A methionine on a target helix sits in the middle of this site, with the starting binder's aromatic side chains gathered around it. Hydrophobic strand residues lie to one side, and arginines lie farther along the helix. The target is A3(2) glycogen metabolism cluster I from Micrococcaceae, possibly a single domain of it, and the binder is a 63-residue minibinder. All structures and effects on binding described here are computed, not measured.

Target sequence: MGELTYPQIGLSRQLFENGPESAAGWPAGSRRVFERILIGHGVEAFNRLTDGILDWQIQRKAGLRPRSATRAVPGAQVVCSFGLGPLRLSVPCEVVWSEQGASVGGFGYGTLPGHPARGEEAFIAQLADDGAVWFSVLAFSKPSPGIFAMTAPASRFMQARVTRKYLAAAKAIVG

Starting binder: QEFRFSDLTPEQREQLMEYIRRLNEFAEENGDEDDDDDDELFFILYFLIVNNPDLFLKIMGLR

This is the structural model for those sequences.
């Protein structure tokens, strides 16, 4: 499937751990995405969300049709497709980190050759001390060269729409 | 089959760039969401242009 197409491998984990609300540490010249929502409460909701994230359910419920031989573990490759019926865009990625802990669960994946963008995206469940369960989407990216760079505003619009679908997917997993 | 911008006539190139420009303008003007149903043509054009600009031009009668 080729190699990761960006140099900041694993940076999404560092950005999340260091406080993603701040602009500090984010790659210059890359589009920044950070969205966080309250999903529910309690260990059972957290575990369900974490299991769903690691089983590609965020992507599946968002309509991206993930195809992978494994769950989201480091080195796992997934090819998603995004589109309208047969008119679809191939979205190949490789997982670069994953976690299934007591208070944090999720994974990050980076782009492979053929992806419309170059960067990394993470999907993270958190169980707070007060029992609140949060879901975060965190990403940095630049458009791939060529037609994707020429259509960068349109691609950003599409990415924003997909991010909203990810947030809705997280609610659906727990709901 | 690799799309090459250099294989286009100046007129074909200008027409493709005009569609891309309009696509980008729509995205910039509608970044805040009403959704959805009115956006279907945008999505069709976007996916067609980014997947296969040569086919897009052929369908539009420009190539």
């Amino acid at each position: 499937m080729g190699e990761l197409t960006y140099p900041q491998i694993g940076l999404s984990r560092q950005l999340f751990e260091n406080g993603p609300e701040s602009a500090a540490g984010w790659p210059a010249g890359s589009r920044r995405v950070f969205e966080r929502i309250l999903i529910g409460h309690g260990v059972e909701a957290f575990n369900r969300l974490t299991d769903g994230i690691l089983d590609w359910q965020i992507q599946r419920k968002a309509g991206l049709r993930p195809r992978s031989a494994t769950r989201a573990v480091p080195g796992a490759q997934v090819v998603c497709s995004f589109g309208l019926g047969p008119l679809r865009l191939s979205v190949p990625c490789e997982v670069v980190w994953s976690e299934q802990g007591a208070s944090v669960g999720g994974f990050g994946y980076g782009t492979l050759p053929g992806h419309p963008a170059r960067g990394e995206e993470a999907f993270i469940a958190q169980l707070a001390d007060d029992g609140a369960v949060w879901f975060s989407v965190l990403a940095f990216s630049k458009p791939s060269p060529g037609i994707f760079a020429m259509t960068a505003p349109a691609s950003r619009f599409m990415q924003a729409r997909v991010t909203r679908k990810y947030l809705a997917a997280a609610k659906a997993i727990v709901g | 089959q690799e799309f090459r911008f250099s294989d286009l006539t100046p007129e074909q190139r200008e027409q493709l760039m005009e569609y891309i420009r309009r696509l980008n303008e729509f995205a910039e003007e509608n970044g805040d969401e009403d959704d959805d149903d009115d956006d279907e043509l945008f999505f069709i054009l976007y996916f067609l242009i980014v997947n296969n600009p040569d086919l897009f031009l052929k369908i539009m009668g420009l190539r």

That methionine is target Met158, and binder helix 2 meets it with Phe42, Phe43, Tyr46 and Phe47. Binder Asp39 forms a salt bridge with target Arg161, while helix 1 follows the target helix from Met150 to Phe157. Every edit is to the binder, and residues numbered above 63 belong to the target. Each design is built on the current lead, initially the starting binder.

The first design changes Asp35 to Glu and Tyr46 to Asn, and is predicted to associate far less readily than the current lead. Loop residue 35 has no stable contact to lose, but Tyr46 rests against target Ala154, Ser155 and Met158 and hydrogen-bonds to Ser155. Asparagine is probably too short to fill that space, though the variant cannot be reliably placed.

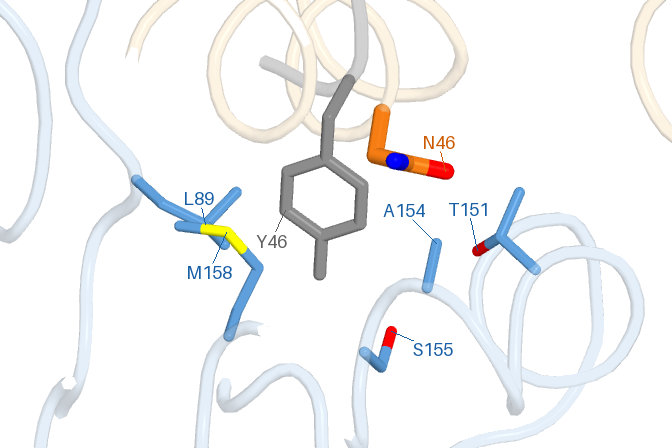
Tyr46 to Asn overlaid on the earlier pose, with the old side chain gray, the new one orange, and target residues including Ser155 and Met158 blue. Here and below, any dashes link polar atoms that lie close in one sampled model; only those that persist from model to model count as bonds in the text.

For Asn24 to Lys, Gly31 to Trp, Glu33 to Asp and Tyr46 to Asn, computed binding deteriorates sharply. No dependable pose emerges. Besides removing the tyrosine again, this design gives up Asn24, which ties helix 1 to the target backbone through hydrogen bonds at Met150 and Ala154. Either loss could matter.

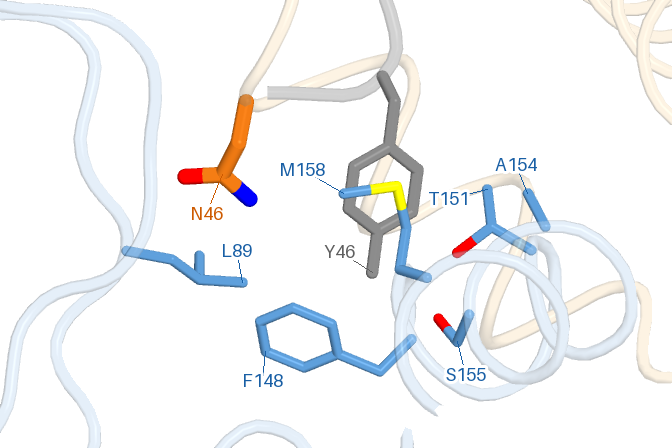
Tyr46 to Asn on the earlier pose, near target Phe148, Ser155 and Met158.

Where Asn24 to Ile, Glu28 to Phe, Asp32 to Glu and Val50 to Leu are made, predicted affinity falls steeply. Isoleucine cannot supply the side-chain hydrogen bonds of Asn24, and leucine may crowd the place Val50 occupies among target Leu89, Ile147, Phe148 and Thr151. Without a credible complex, both explanations are conjecture.

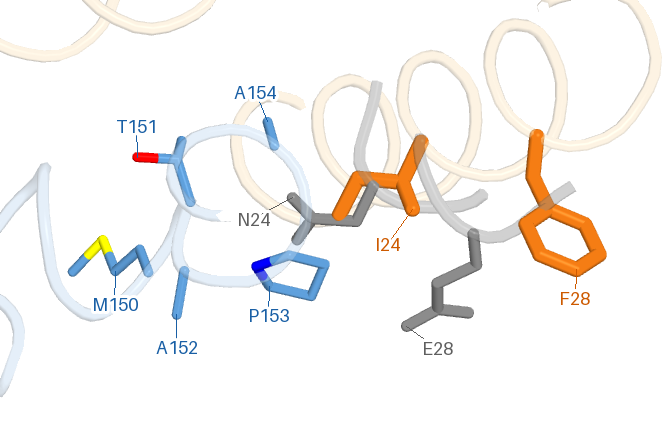
Asn24 to Ile and Glu28 to Phe on the earlier pose, beside target Met150 through Ala154.

There is reason to expect that Glu33 to Met with Ile44 to Val makes binding neither stronger nor weaker. Glu33 only grazes target Phe157 and Arg161, and methionine finds no lasting partner. Either side chain at 44 just brushes target Leu84 and Leu87. Both positions look peripheral here, and neither edit is kept.

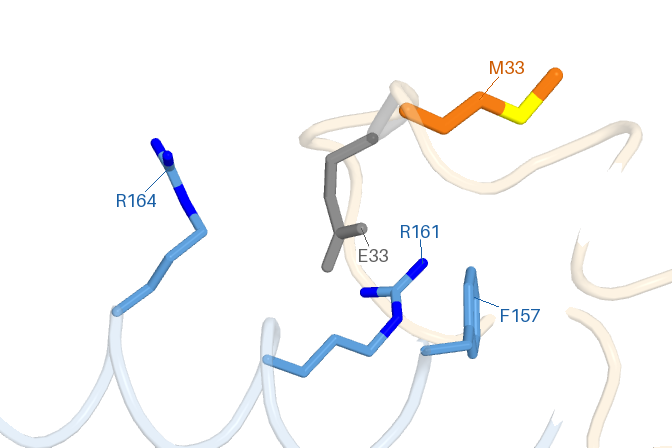
Glu33 to Met, with target Phe157, Arg161 and Arg164.

Together, Asn24 to Ile, Glu28 to Pro, Asp36 to Asn and Phe43 to Tyr are predicted to weaken binding greatly. The binder has no convincing placement. Plausible causes include the missing Asn24 amide, a proline in helix 1, and a hydroxyl added where Phe43 meets hydrophobic target Leu84, Phe157 and Met158.

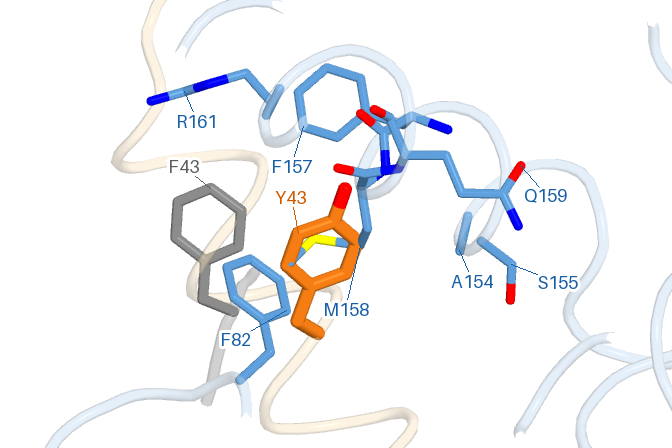
Phe43 to Tyr on the earlier pose, near target Phe82, Phe157 and Met158.

With Asn30 to Glu and Phe47 to Leu, the binder is expected to track the current lead closely. Leucine keeps the contacts with target Phe82, Gly83 and Leu87 but lets go of Leu89 and Met158. Binder Phe43 shifts from target Phe157 toward Phe82 and Gly83, perhaps compensating, while residue 30 stays marginal. The ring at 47 seems dispensable, but these edits are not adopted.

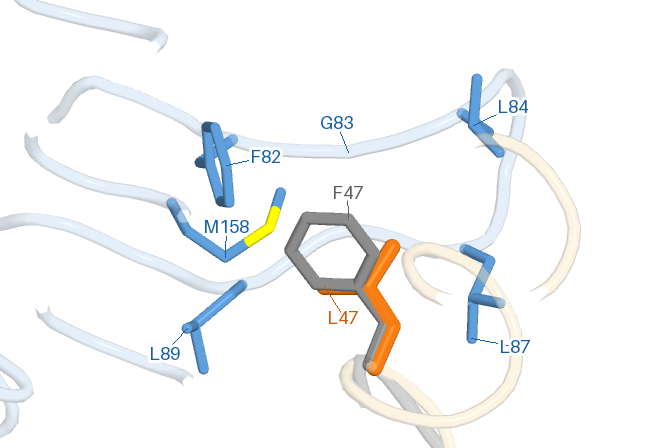
Phe47 to Leu, with target Phe82, Gly83, Leu87 and Leu89.

The design carrying Asn24 to Arg, Phe26 to Ile, Asn30 to Pro and Phe47 to Ser is modelled as associating far less readily. Its pose is uncertain. Unlike leucine, serine offers little to cover the hydrophobic target strands, although replacing Asn24 or putting proline in helix 1 could also be responsible.

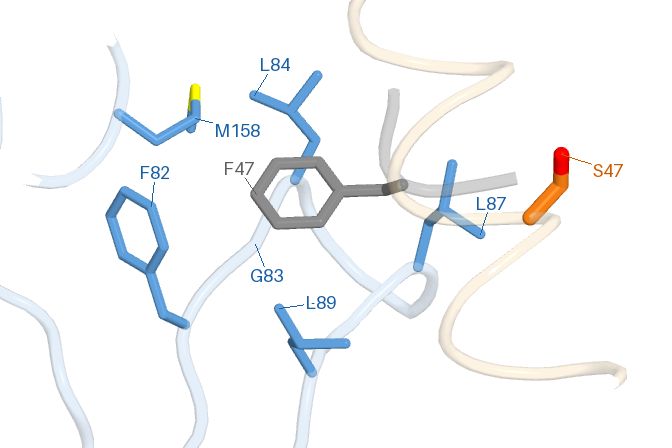
Phe47 to Ser on the earlier pose, facing target Phe82, Leu87 and Leu89.

With Asn24 to Asp, Glu28 to Asp, Tyr46 to Trp and Asn51 to Val, predicted binding deteriorates severely. No trustworthy pose shows why. Both asparagines hydrogen-bond to target backbone, Asn51 at Arg88, and neither replacement has a side-chain donor. Tryptophan may also be too bulky for the tyrosine's place.

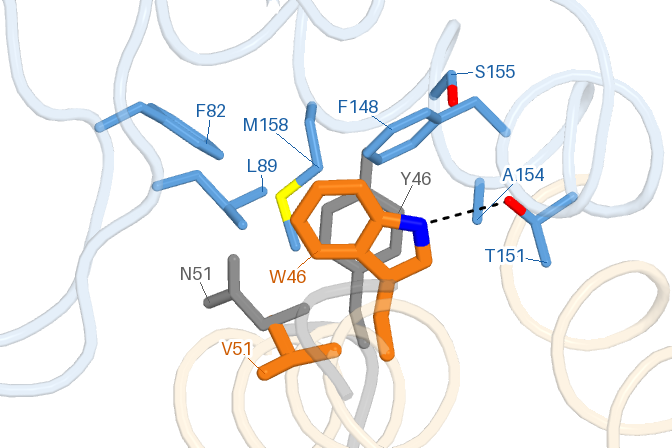
Tyr46 to Trp and Asn51 to Val, with target Leu89, Thr151, Ser155 and Met158.

Where Gly31 to Glu and Phe42 to Val are made, predicted affinity climbs. Valine keeps contact with target Phe157 while giving up Ala154 and Met158. Binder Glu31 and Asn30 now hydrogen-bond through their backbones to target Arg161, binder Glu28 gains a salt bridge to Arg156, and binder Met17 reaches Met150. A smaller residue at 42 may let the loop settle against the target, but the two edits cannot be separated. Both carry forward in the new current lead.

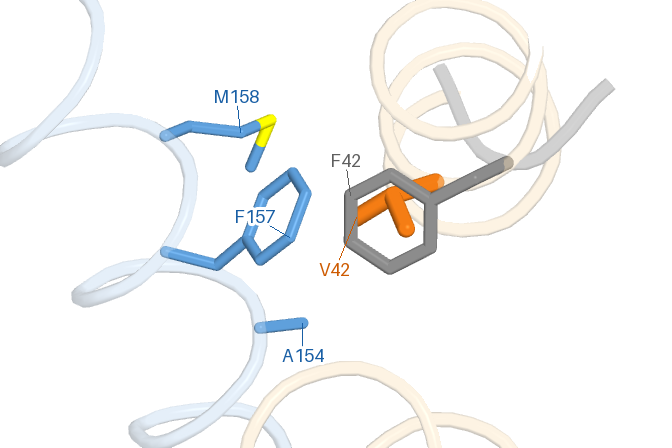
Phe42 to Val, with target Ala154, Phe157 and Met158.

Met17 to Arg with Phe47 to Leu can be expected to leave binding about where it is. Arginine loosens the contact with target Met150, and leucine trades target Arg88 and Leu89 for Phe82 and Gly83. New strand contacts from binder Leu48, Val50 and Asn51 may balance the losses. The current lead stands.

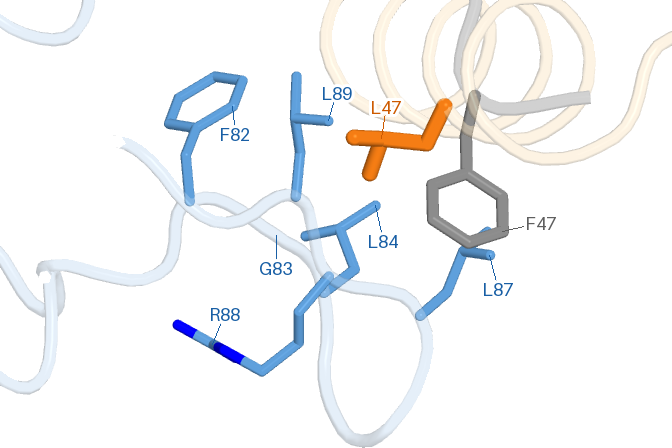
Phe47 to Leu among target Phe82, Gly83, Leu87, Arg88 and Leu89.

Glu2 to Pro, Val42 to Phe, Phe43 to Glu and Tyr46 to Phe are together predicted to weaken binding. In the current lead, Phe43 spans target Phe82, Gly83, Leu84, Leu87, Leu89 and Met158. Glutamate retains only Met158, adding a salt bridge to Arg161 that apparently does not offset the design's losses. The contacts recently gained by binder Met17, Glu28 and Asn30 also vanish, and any cost of removing the Tyr46 hydroxyl cannot be isolated.

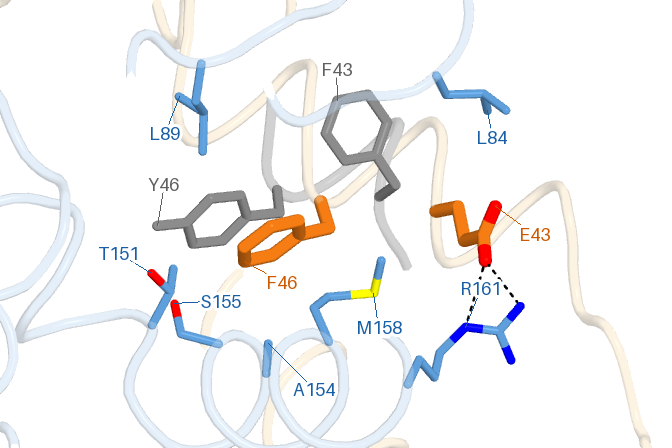
Tyr46 to Phe and Phe43 to Glu, with target Leu84, Ser155, Met158 and Arg161.

With Glu28 to Asp and Val50 to Glu, the binder is expected to fall far short of the current lead. It finds no reliable pose. Glutamate would put a charge against target Ile147 and Phe148, where valine supplies hydrophobic surface, and the shorter Asp28 may not reach target Arg156.

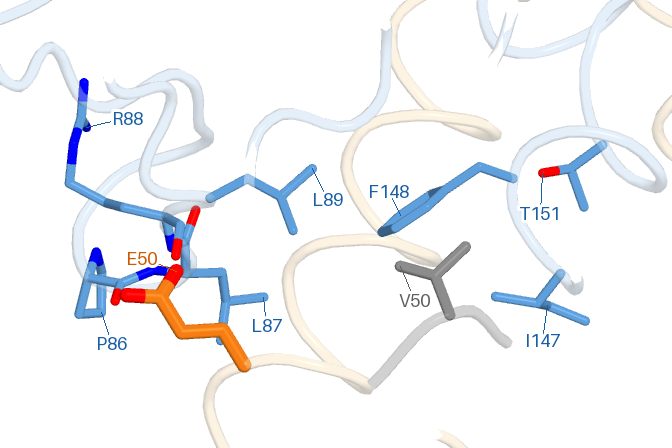
Val50 to Glu on the earlier pose, near target Leu89, Ile147 and Phe148.

The design combining Glu31 to Asp, Glu33 to Ser, Asp39 to Ser and Phe43 to Gln is predicted to associate much less readily. Glutamine keeps target Leu84 and Met158 but abandons the rest of the strand patch. Ser39 hydrogen-bonds to target Arg161 in place of a salt bridge, and residue 31 loses its backbone bond to that arginine, although residue 33 keeps its own. Reduced hydrophobic cover and a looser loop may both contribute.

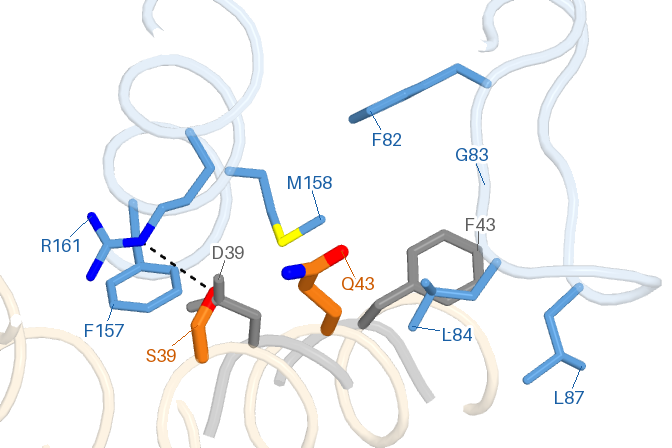
Phe43 to Gln and Asp39 to Ser, with target Phe82, Leu84, Met158 and Arg161.

For Ala27 to Gly and Asp34 to Lys, modelled binding deteriorates drastically. Glycine removes the methyl group lying against target Phe157 and may destabilize helix 1. Lysine puts a positive charge where Asp34 pairs with target Arg164. The complex is too uncertain to distinguish these causes.

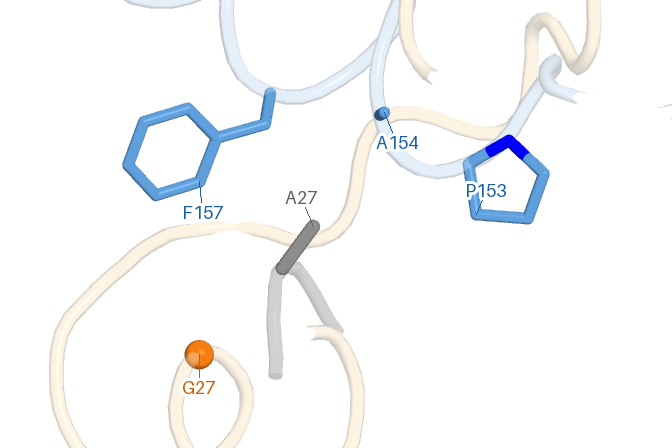
Ala27 to Gly on the earlier pose, beside target Pro153, Ala154 and Phe157.

Where Gln15 to Glu, Asp39 to Asn, Phe43 to Met and Phe47 to Leu are made, computed affinity rises. Met43 covers target Phe82, Gly83, Leu84 and Met158, and Leu47 sits on Phe82, Gly83 and Leu87. Binder Val42, Leu48 and Val50 gain target Met158, Leu87 and Leu89 respectively, suggesting that aliphatic side chains let helix 2 seat more evenly. Asn39 holds target Arg161 by a hydrogen bond instead of a salt bridge, and residue 15 makes no consistent contact. Leu47 has appeared in designs with no predicted gain, so the credit stays with the combination, which becomes the current lead.

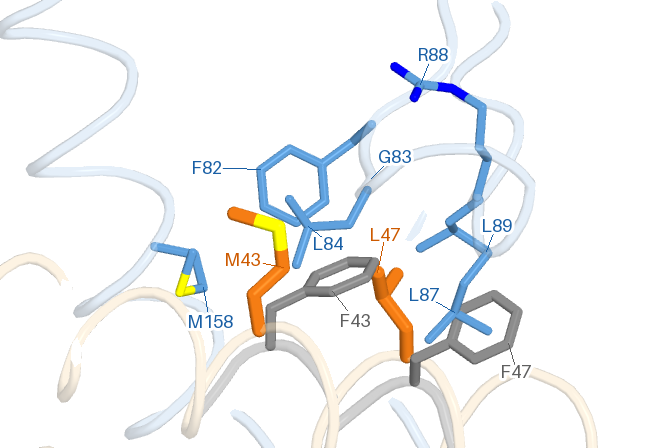
Phe43 to Met and Phe47 to Leu, with target Phe82, Leu84, Leu87 and Met158.

There is reason to expect that Glu40 to Lys with Tyr46 to Ile makes binding far weaker. No clear binding mode remains. Branched isoleucine probably cannot reproduce the tyrosine's fit against target Thr151 and Ser155, while lysine reverses the charge of a residue lying against target Leu84.

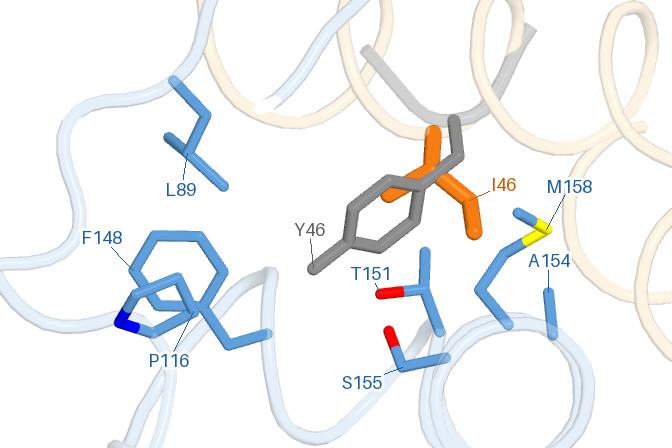
Tyr46 to Ile, with target Pro116, Thr151 and Ser155.

Leu16 to Ile, Ile20 to Tyr, Glu31 to Phe and Asp34 to Asn are jointly predicted to weaken binding severely. Tyrosine may overfill the place of Ile20 against target Met150 and Thr151. The loop also sheds negative charge near the target arginines, including the partner of Arg164. There is no secure pose to confirm either reading.

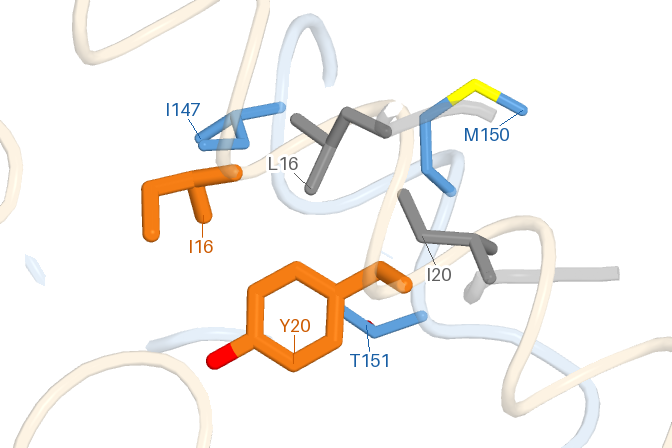
Ile20 to Tyr and Leu16 to Ile, with target Ile147, Met150 and Thr151.

With Asn39 to Gln and Leu48 to Trp, the binder is expected to underperform the current lead by a wide margin. Glutamine still hydrogen-bonds to target Arg161, but the backbone bonds from binder residues 30, 31 and 33 to that arginine all disappear. The longer amide may displace it from the loop. Tryptophan, despite its size, only skims target Leu87, where leucine makes firm contact.

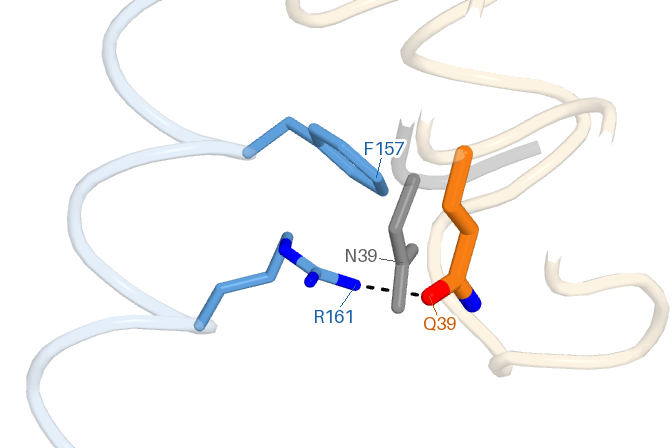
Asn39 to Gln, with target Phe157 and Arg161.

The design with Glu40 to Arg and Met43 to Gln is predicted to associate far less readily. Glutamine keeps target Met158 but loses Phe82, Gly83 and Leu84, and Arg40 scarcely reaches Leu84. Since glutamine and methionine are similar in length, polarity is a likely problem at 43, though the charge reversal may share the blame.

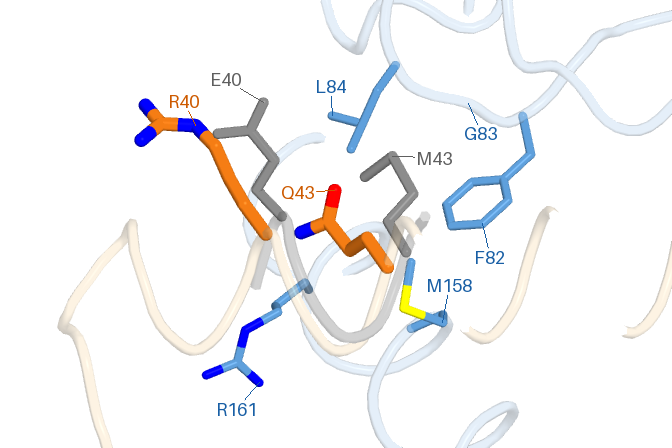
Met43 to Gln and Glu40 to Arg, with target Phe82, Leu84, Met158 and Arg161.

The best design overall carries Gln15 to Glu, Gly31 to Glu, Asp39 to Asn, Phe42 to Val, Phe43 to Met and Phe47 to Leu. Its predicted binding is far better than that of the starting binder, and its interface is modelled with confidence.

Final binder: QEFRFSDLTPEQREELMEYIRRLNEFAEENEDEDDDDDNELVMILYLLIVNNPDLFLKIMGLR

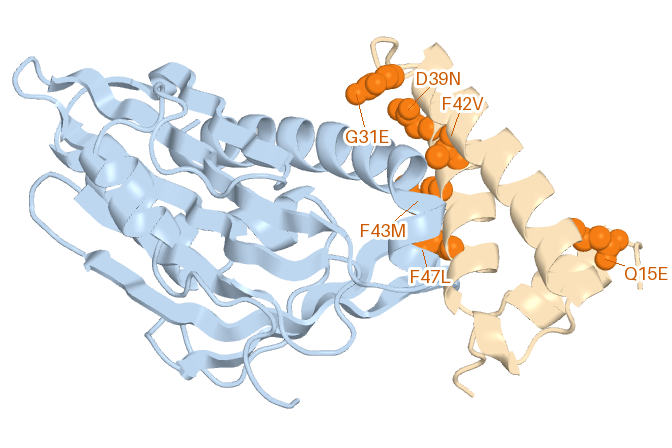
The final complex, with the target pale blue, the binder pale orange, and side chains that differ from the start as orange spheres.

The predictions favor a hydrophobic helix 2 face of moderate bulk: valine at 42 against target Phe157 and Met158, methionine at 43 and leucines at 47 and 48 over the strands, and valine at 50 beside Ile147 and Phe148. They also favor keeping binder Tyr46 against target Thr151 and Ser155, Asn24 and Asn51 bonded to the target backbone, and Ile20 and Ala27 along the target helix. Near the arginines, the preferred arrangement is an acidic binder loop whose backbone joins Asn39 in holding target Arg161, with Asp34 paired to Arg164.

The predictions argue against polar side chains at binder positions 43, 47 and 50, extra bulk at 20, 39 and 48, positive charge at 34 and 40, proline or glycine in helix 1, and replacement of Asn24 or Tyr46. Because no edit appears alone, each of these preferences is an inference from combinations.